# Side-chain replacements in a nanobody against a Mor domain protein

The target is a Mor transcription activator domain-containing protein from Bacillota.

Target sequence: MGYKNGRDVLPRELLRELQKYIQGELVYIPKEGTARAGWGENNGTRSELRKRNHEIYHRYTNGAKIEELVSRYHLSEDSIRKIIVKTSHEQTC

Starting nanobody, numbered sequentially along the chain: QLQLVESGGGLVQAGGSMRLSCAASRNIINFDLGWHRQAPGKQRELVAKIYLTNPEYADSVKGRFTISRDNTKNTVYLQMNSLKVEDTAVYYCAALDLRRLEWYWGQGTQVTVSS

Computed backbone of the complex, before any changes:
Amino acid sequence: MGYKNGRDVLPRELLRELQKYIQGELVYIPKEGTARAGWGENNGTRSELRKRNHEIYHRYTNGAKIEELVSRYHLSEDSIRKIIVKTSHEQTC
Amino acid sequence: QLQLVESGGGLVQAGGSMRLSCAASRNIINFDLGWHRQAPGKQRELVAKIYLTNPEYADSVKGRFTISRDNTKNTVYLQMNSLKVEDTAVYYCAALDLRRLEWYWGQGTQVTVSS
Repeated sequence: MGYKNGRDVLPRELLRELQKYIQGELVYIPKEGTARAGWGENNGTRSELRKRNHEIYHRYTNGAKIEELVSRYHLSEDSIRKIIVKTSHEQTC
Repeated sequence: QLQLVESGGGLVQAGGSMRLSCAASRNIINFDLGWHRQAPGKQRELVAKIYLTNPEYADSVKGRFTISRDNTKNTVYLQMNSLKVEDTAVYYCAALDLRRLEWYWGQGTQVTVSS
């Protein structure tokens, strides 16, 4: 019993759209992180995280202190530092 | 490990111009470089910064101030035109090492704009 019925887990209109392409067969839906926005995976959360991370980077390079960013975004110092470094590589390309 | 020394500050009349210089003790090519200022009773604020060739400015100085760098002289400059009394502050040179997340600051130079 390793599968789920699309009728039970998907919105009706989304199921209708899927049925234009495939019906009556098993479909593997990969986890988020292997594909960009798609069926059943609203990537508004990813857009919000990118926006947050750019905000963190921008505040830091404008002079904000790490402890201020820790408090404002409710993230560990390690996470804040990793976000800044990773975002800086995206800005320099 | 990186020392920054500002020069060029002083007294200037409103509408005038002034150029600040910041000498670095070593190569600055890989640093995010900038100028910050602090007026009496206010928090230090970013004025201008430059990373590689990309300058950014505070809204209050856009069109009046220009940041530049000379990597062969290990020097960063701030050209300030159309100065206003509101520009009166201590100006600090700053360098950010983005690999280590370390800030380096100069001692500051006073800029006073008289009406």

All structures and outcomes here are computed predictions, and real binding may differ.

## Mutant 1: L96→F and W103→A

Replacing L96 with phenylalanine and W103 with alanine, both in the binder's CDR3, is predicted to diminish binding greatly. In the starting design, our first baseline, L96 rests against the target's helical Y60 and T61. Binder W103 hydrogen-bonds to target Y60 and covers Y60, T61 and G63. The mutant cannot be placed reliably on the target. Crowding at 96, loss of the tryptophan ring, or both could be responsible.

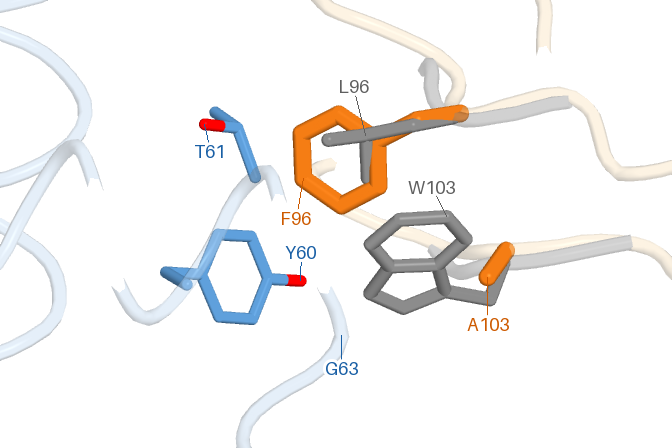
Binder W103→A and L96→F laid onto the baseline pose, with old side chains gray, new ones orange, and target Y60, T61 and G63 blue. These views use one predicted model apiece and draw its polar contacts as dashes; some don't hold up in repeat predictions, and the text doesn't count them.

## Mutant 2: E56→N

With E56→N in the binder's CDR2, predicted binding is essentially unchanged. The glutamate only grazes target H58, and the asparagine finds no lasting partner, so the negative charge seems to contribute little here. The baseline keeps E56.

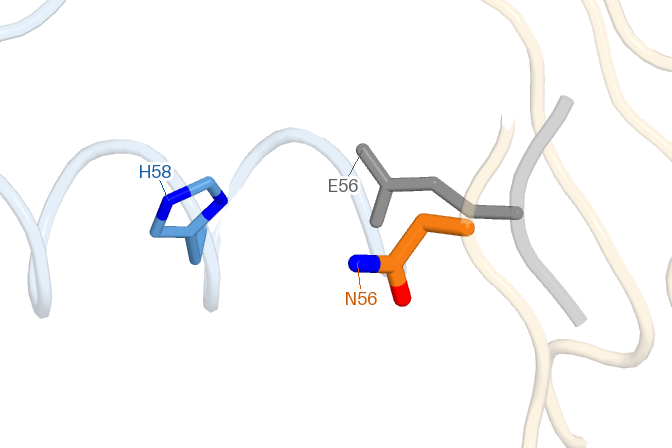
Binder E56→N beside target H58.

## Mutant 3: Y51→F and L96→F

Pairing Y51→F in the binder's CDR2 with L96→F comes out far behind in the prediction. Baseline Y51 leans on T92 in a target loop, while the mutant has no dependable pose. The replacement at 51 removes only a hydroxyl. The bulky F96, shared with mutant 1, is a natural suspect, although neither mutant isolates it.

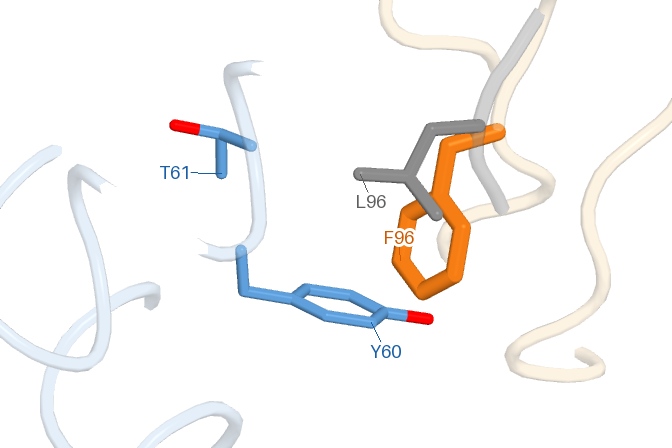
Binder L96→F laid onto the baseline pose near target Y60 and T61.

## Mutant 4: Y51→R, L96→H and L101→F

The calculation strongly disfavors the binder carrying Y51→R, L96→H and L101→F. In the baseline CDR3, L101 nestles among the target's helical Y60, R81, I84 and V85, and its backbone hydrogen-bonds to Y60. Leucine suits this largely nonpolar patch, where a rigid ring may fit poorly. With three replacements and no trustworthy pose, however, the cause stays open.

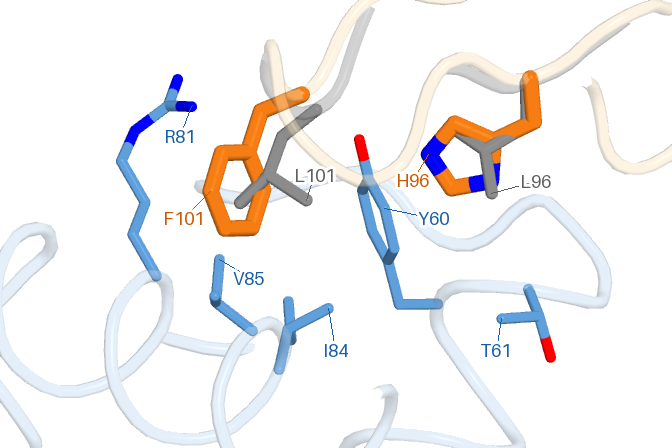
Binder L101→F and L96→H laid onto the baseline pose with target Y60, T61, R81, I84 and V85.

## Mutant 5: Y51→F and L96→K

Predicted binding is much weaker when the binder takes Y51→F and L96→K. No convincing complex emerges. Lysine would put a charge where leucine lies against target Y60 and T61, and burying an unpaired charge is usually costly. Still, Y51→F also appears in mutant 3 and cannot be ruled out.

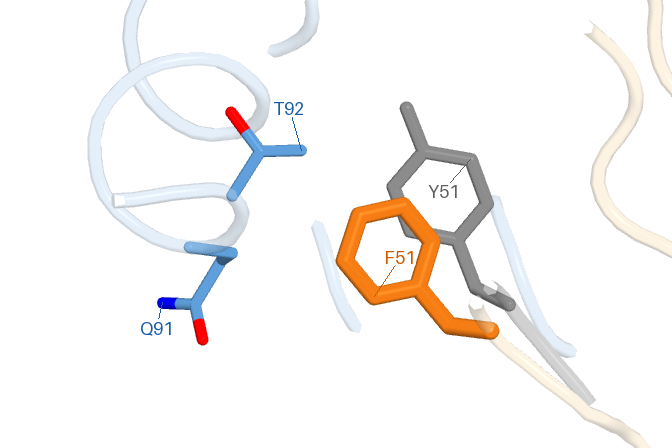
Binder Y51→F laid onto the baseline pose near target Q91 and T92.

## Mutant 6: Y51→K, L96→I and L98→I

Together, Y51→K in the binder's CDR2 and L96→I and L98→I in CDR3 are predicted to boost binding, and all three enter the baseline. Where tyrosine leaned on target T92, the flexible lysine hydrogen-bonds to target Y57 and the S88 backbone and lies along Q91.

At binder position 98, leucine met target S88, whereas isoleucine also reaches Y57, Y60 and I84. Binder I96 keeps target T61 but loses Y60. The gains at 51 and 98 plausibly outweigh that loss, though this mutant alone cannot apportion credit.

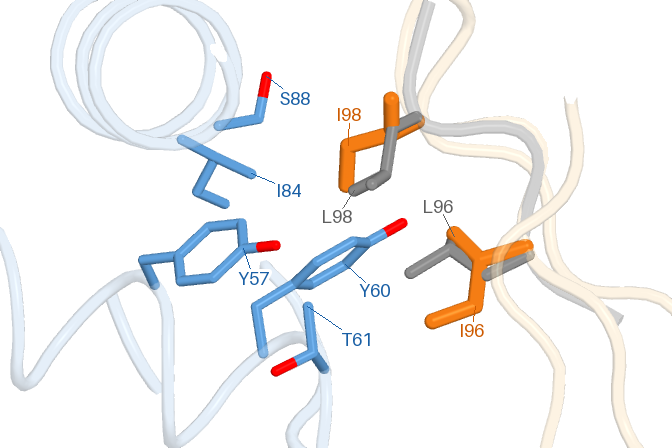
Binder L98→I and L96→I among target Y57, Y60, T61, I84 and S88.

## Mutant 7: I96→Y, R99→L and W103→F

The binder with I96→Y, R99→L and W103→F, all in CDR3, falls far behind the new baseline in the prediction. Its placement is too uncertain to read contacts from. Binder R99 only brushed target V85, so suspicion falls on the other two positions. Tyrosine adds bulk beside target T61, and phenylalanine lacks the ring NH that lets tryptophan donate a hydrogen bond to target Y60.

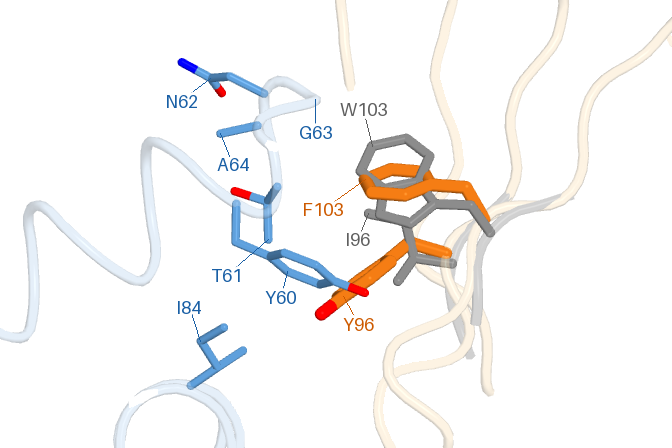
Binder W103→F and I96→Y laid onto the baseline pose with target Y60 through A64 and I84.

## Mutant 8: D32→P, R100→L and W103→S

Combining D32→P in the binder's CDR1 with R100→L and W103→S in CDR3 is heavily disfavored by the calculation. In the baseline, binder D32 and R100 merely skim target Y57 and R81, respectively. Serine is probably too small to replace tryptophan's broad contact, and proline may distort the backbone, but there is no reliable pose to check either idea against.

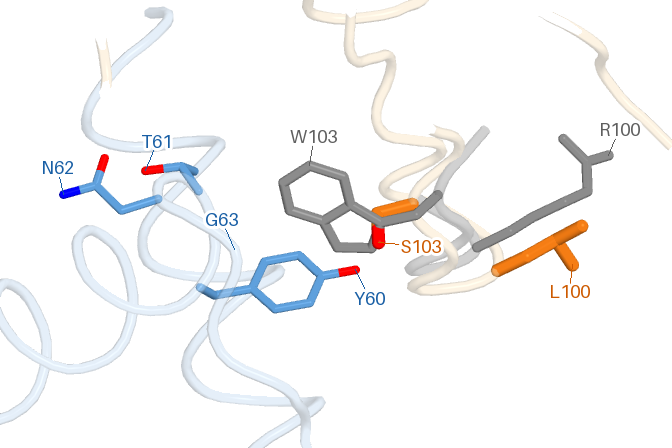
Binder W103→S and R100→L with target Y60, T61, N62 and G63.

## Mutant 9: I96→L

On its own, I96→L in the binder's CDR3 makes predicted binding stronger and is carried forward. The restored leucine touches target Y60 as well as T61, although binder I98 loses its contact with target I84. Leucine branches one carbon farther from the backbone than isoleucine, a shape that appears to fit this helix better. Notice that a favored group of replacements, like mutant 6, can contain an unfavorable member.

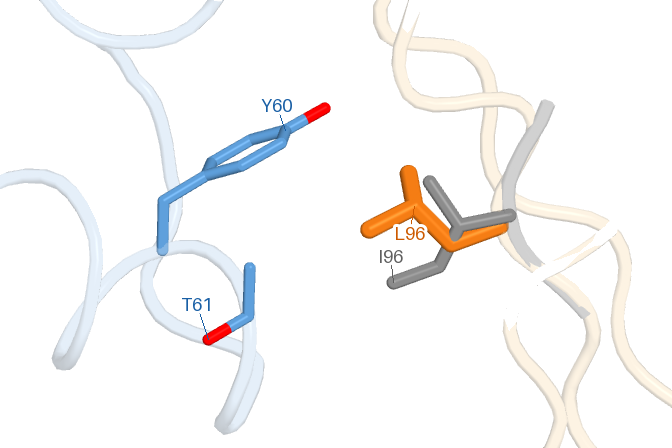
Binder I96→L near target Y60 and T61, with the old binder laid onto the new pose.

## Mutant 10: R100→E, L101→I and E102→V

A large drop in binding is predicted for R100→E, L101→I and E102→V, consecutive replacements in the binder's CDR3. Baseline R100 and E102 make only glancing contact with target R81 and Y60, while binder L101 is well embedded. Isoleucine may fit that site poorly, or the altered charges may unsettle the loop. The mutant's position is too doubtful to tell.

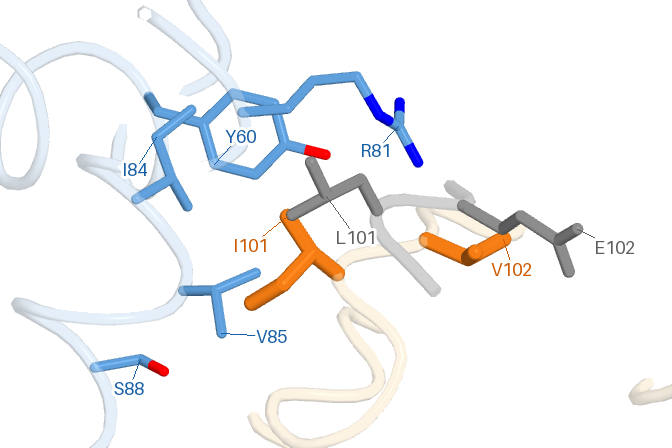
Binder L101→I and E102→V with target Y60, R81, I84, V85 and S88.

## Mutant 11: K51→Y

Restoring the binder's CDR2 tyrosine with K51→Y comes out behind in the prediction, so lysine stays. In this baseline, lysine only lightly touches target Y57, S88, Q91 and T92. Tyrosine holds no persistent contact, although binder I98 regains target I84. This single replacement supports a contribution from K51, perhaps because a flexible amine suits these polar neighbors better than a stiff ring.

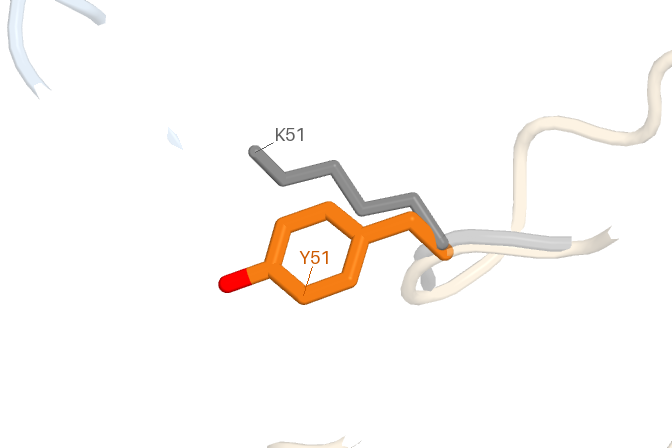
Binder K51→Y, with the old binder laid onto the new pose and no target residue close enough to draw.

## Mutant 12: W103→R

The single CDR3 replacement W103→R is predicted to diminish binding sharply. The binder's arginine hydrogen-bonds to the backbone of target Y60 and A64 and still meets G63, and binder I98 regains target I84. However, tryptophan's packing against target Y60 and T61 is gone. The new hydrogen bonds apparently cannot compensate for a broad aromatic face.

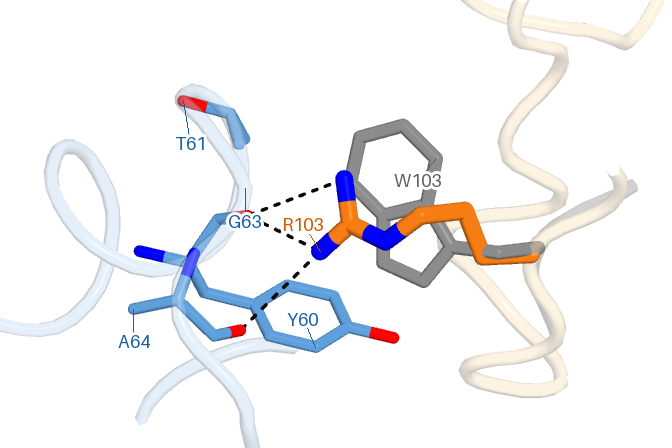
Binder W103→R beside target Y60, T61, G63 and A64.

## Mutant 13: F31→L and D32→L

The calculation favors F31→L with D32→L in the binder's CDR1, and both join the baseline. Position 31 has no stable target contact with either side chain. At 32, leucine settles against target T61, where aspartate had no steady partner. Elsewhere, binder K51 gains a hydrogen bond to the target's Q91 backbone, and binder I98 loses target Y60. Added nonpolar contact at T61 is a plausible explanation, but L31 could contribute indirectly.

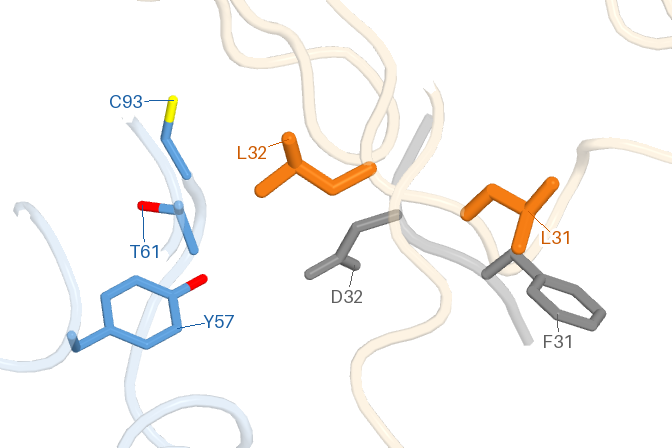
Binder D32→L and F31→L with target Y57, T61 and C93.

## Mutant 14: L96→W

With L96→W in the binder's CDR3, predicted binding is far weaker. Leucine fits against target Y60 and T61, whereas the tryptophan mutant has no credible docked arrangement. Here the loss belongs to position 96 alone. The space is probably too tight for a large ring, consistent with the earlier mutants carrying phenylalanine or tyrosine there.

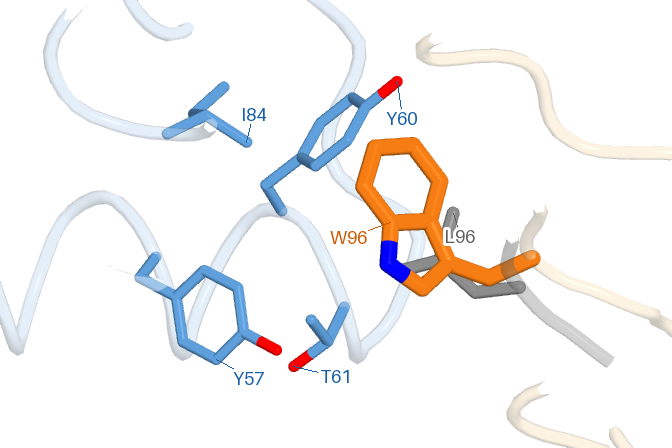
Binder L96→W with target Y57, Y60, T61 and I84.

## Mutant 15: I29→L, N30→L and L32→D

The binder's CDR1 replacements I29→L, N30→L and L32→D are disfavored by the calculation and are not kept. Positions 29 and 30 make no lasting target contact before or after. Aspartate at 32 gives up target T61, while binder I98 recovers target Y60. This mirrors mutant 13 and strengthens the case for L32 without isolating it.

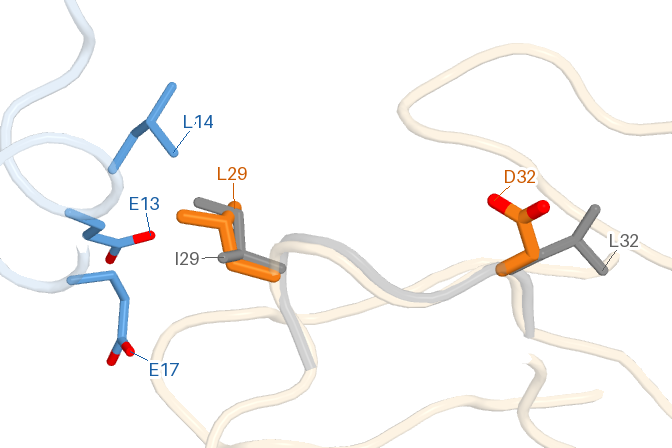
Binder I29→L and L32→D with target E13, L14 and E17, the old binder laid onto the new pose.

## Mutant 16: L96→H

Alone, L96→H in the binder's CDR3 comes out far behind in the prediction. Leucine's contact with target Y60 and T61 gives way to a complex that cannot be modelled with confidence. Histidine is much smaller than tryptophan, so its polarity or flat shape may matter as well as bulk. This replacement could also account for much of mutant 4's loss.

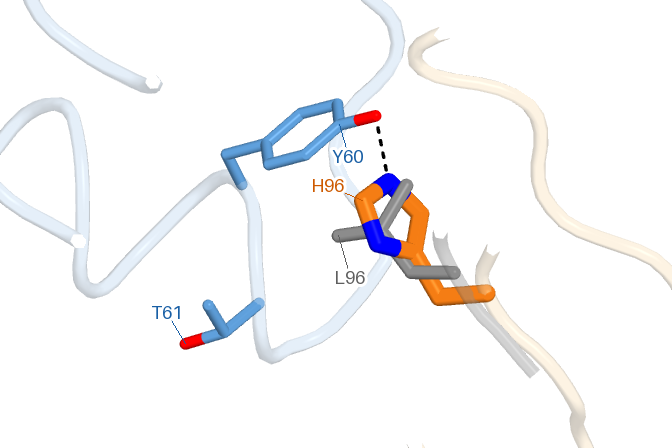
Binder L96→H beside target Y60 and T61.

## The final design: F31→L, D32→L, Y51→K and L98→I

The best design overall is mutant 13: QLQLVESGGGLVQAGGSMRLSCAASRNIINLLLGWHRQAPGKQRELVAKIKLTNPEYADSVKGRFTISRDNTKNTVYLQMNSLKVEDTAVYYCAALDIRRLEWYWGQGTQVTVSS

Its predicted binding is far stronger than that of the start, and its interface is modelled with moderate confidence.

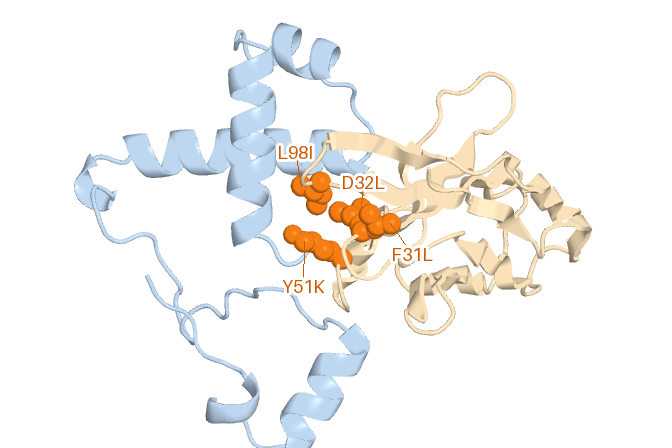
The whole final complex, with the target pale blue, the binder pale orange, and side chains that differ from the start as orange spheres.

## What this target wants from a binder

The predictions favor closely fitting nonpolar side chains around target Y60 and T61. In the binder's CDR3, the clearest preferences are leucine at 96 and tryptophan at 103. Binder L101 bridges target Y60 to R81, I84 and V85, binder I98 meets target Y57 and S88, and binder L32 adds contact with target T61. These three appear to suit aliphatic side chains, though none is tested alone.

Along the target's S88 to C93 stretch, polar partners seem favored. In the final model, binder K51 hydrogen-bonds to the backbone of target S88 and Q91, and binder N54 to that of target T92. Back at the central helix, binder K49 hydrogen-bonds to target T61 and N62, and the binder's framework L46 rests on N62. Positions 46, 49 and 54 are never varied, so their preferences are unknown.

The predictions argue against rings or isoleucine at binder position 96, and probably against charge there too. They also disfavor tyrosine at 51 and giving up the tryptophan at 103, even in exchange for new hydrogen bonds.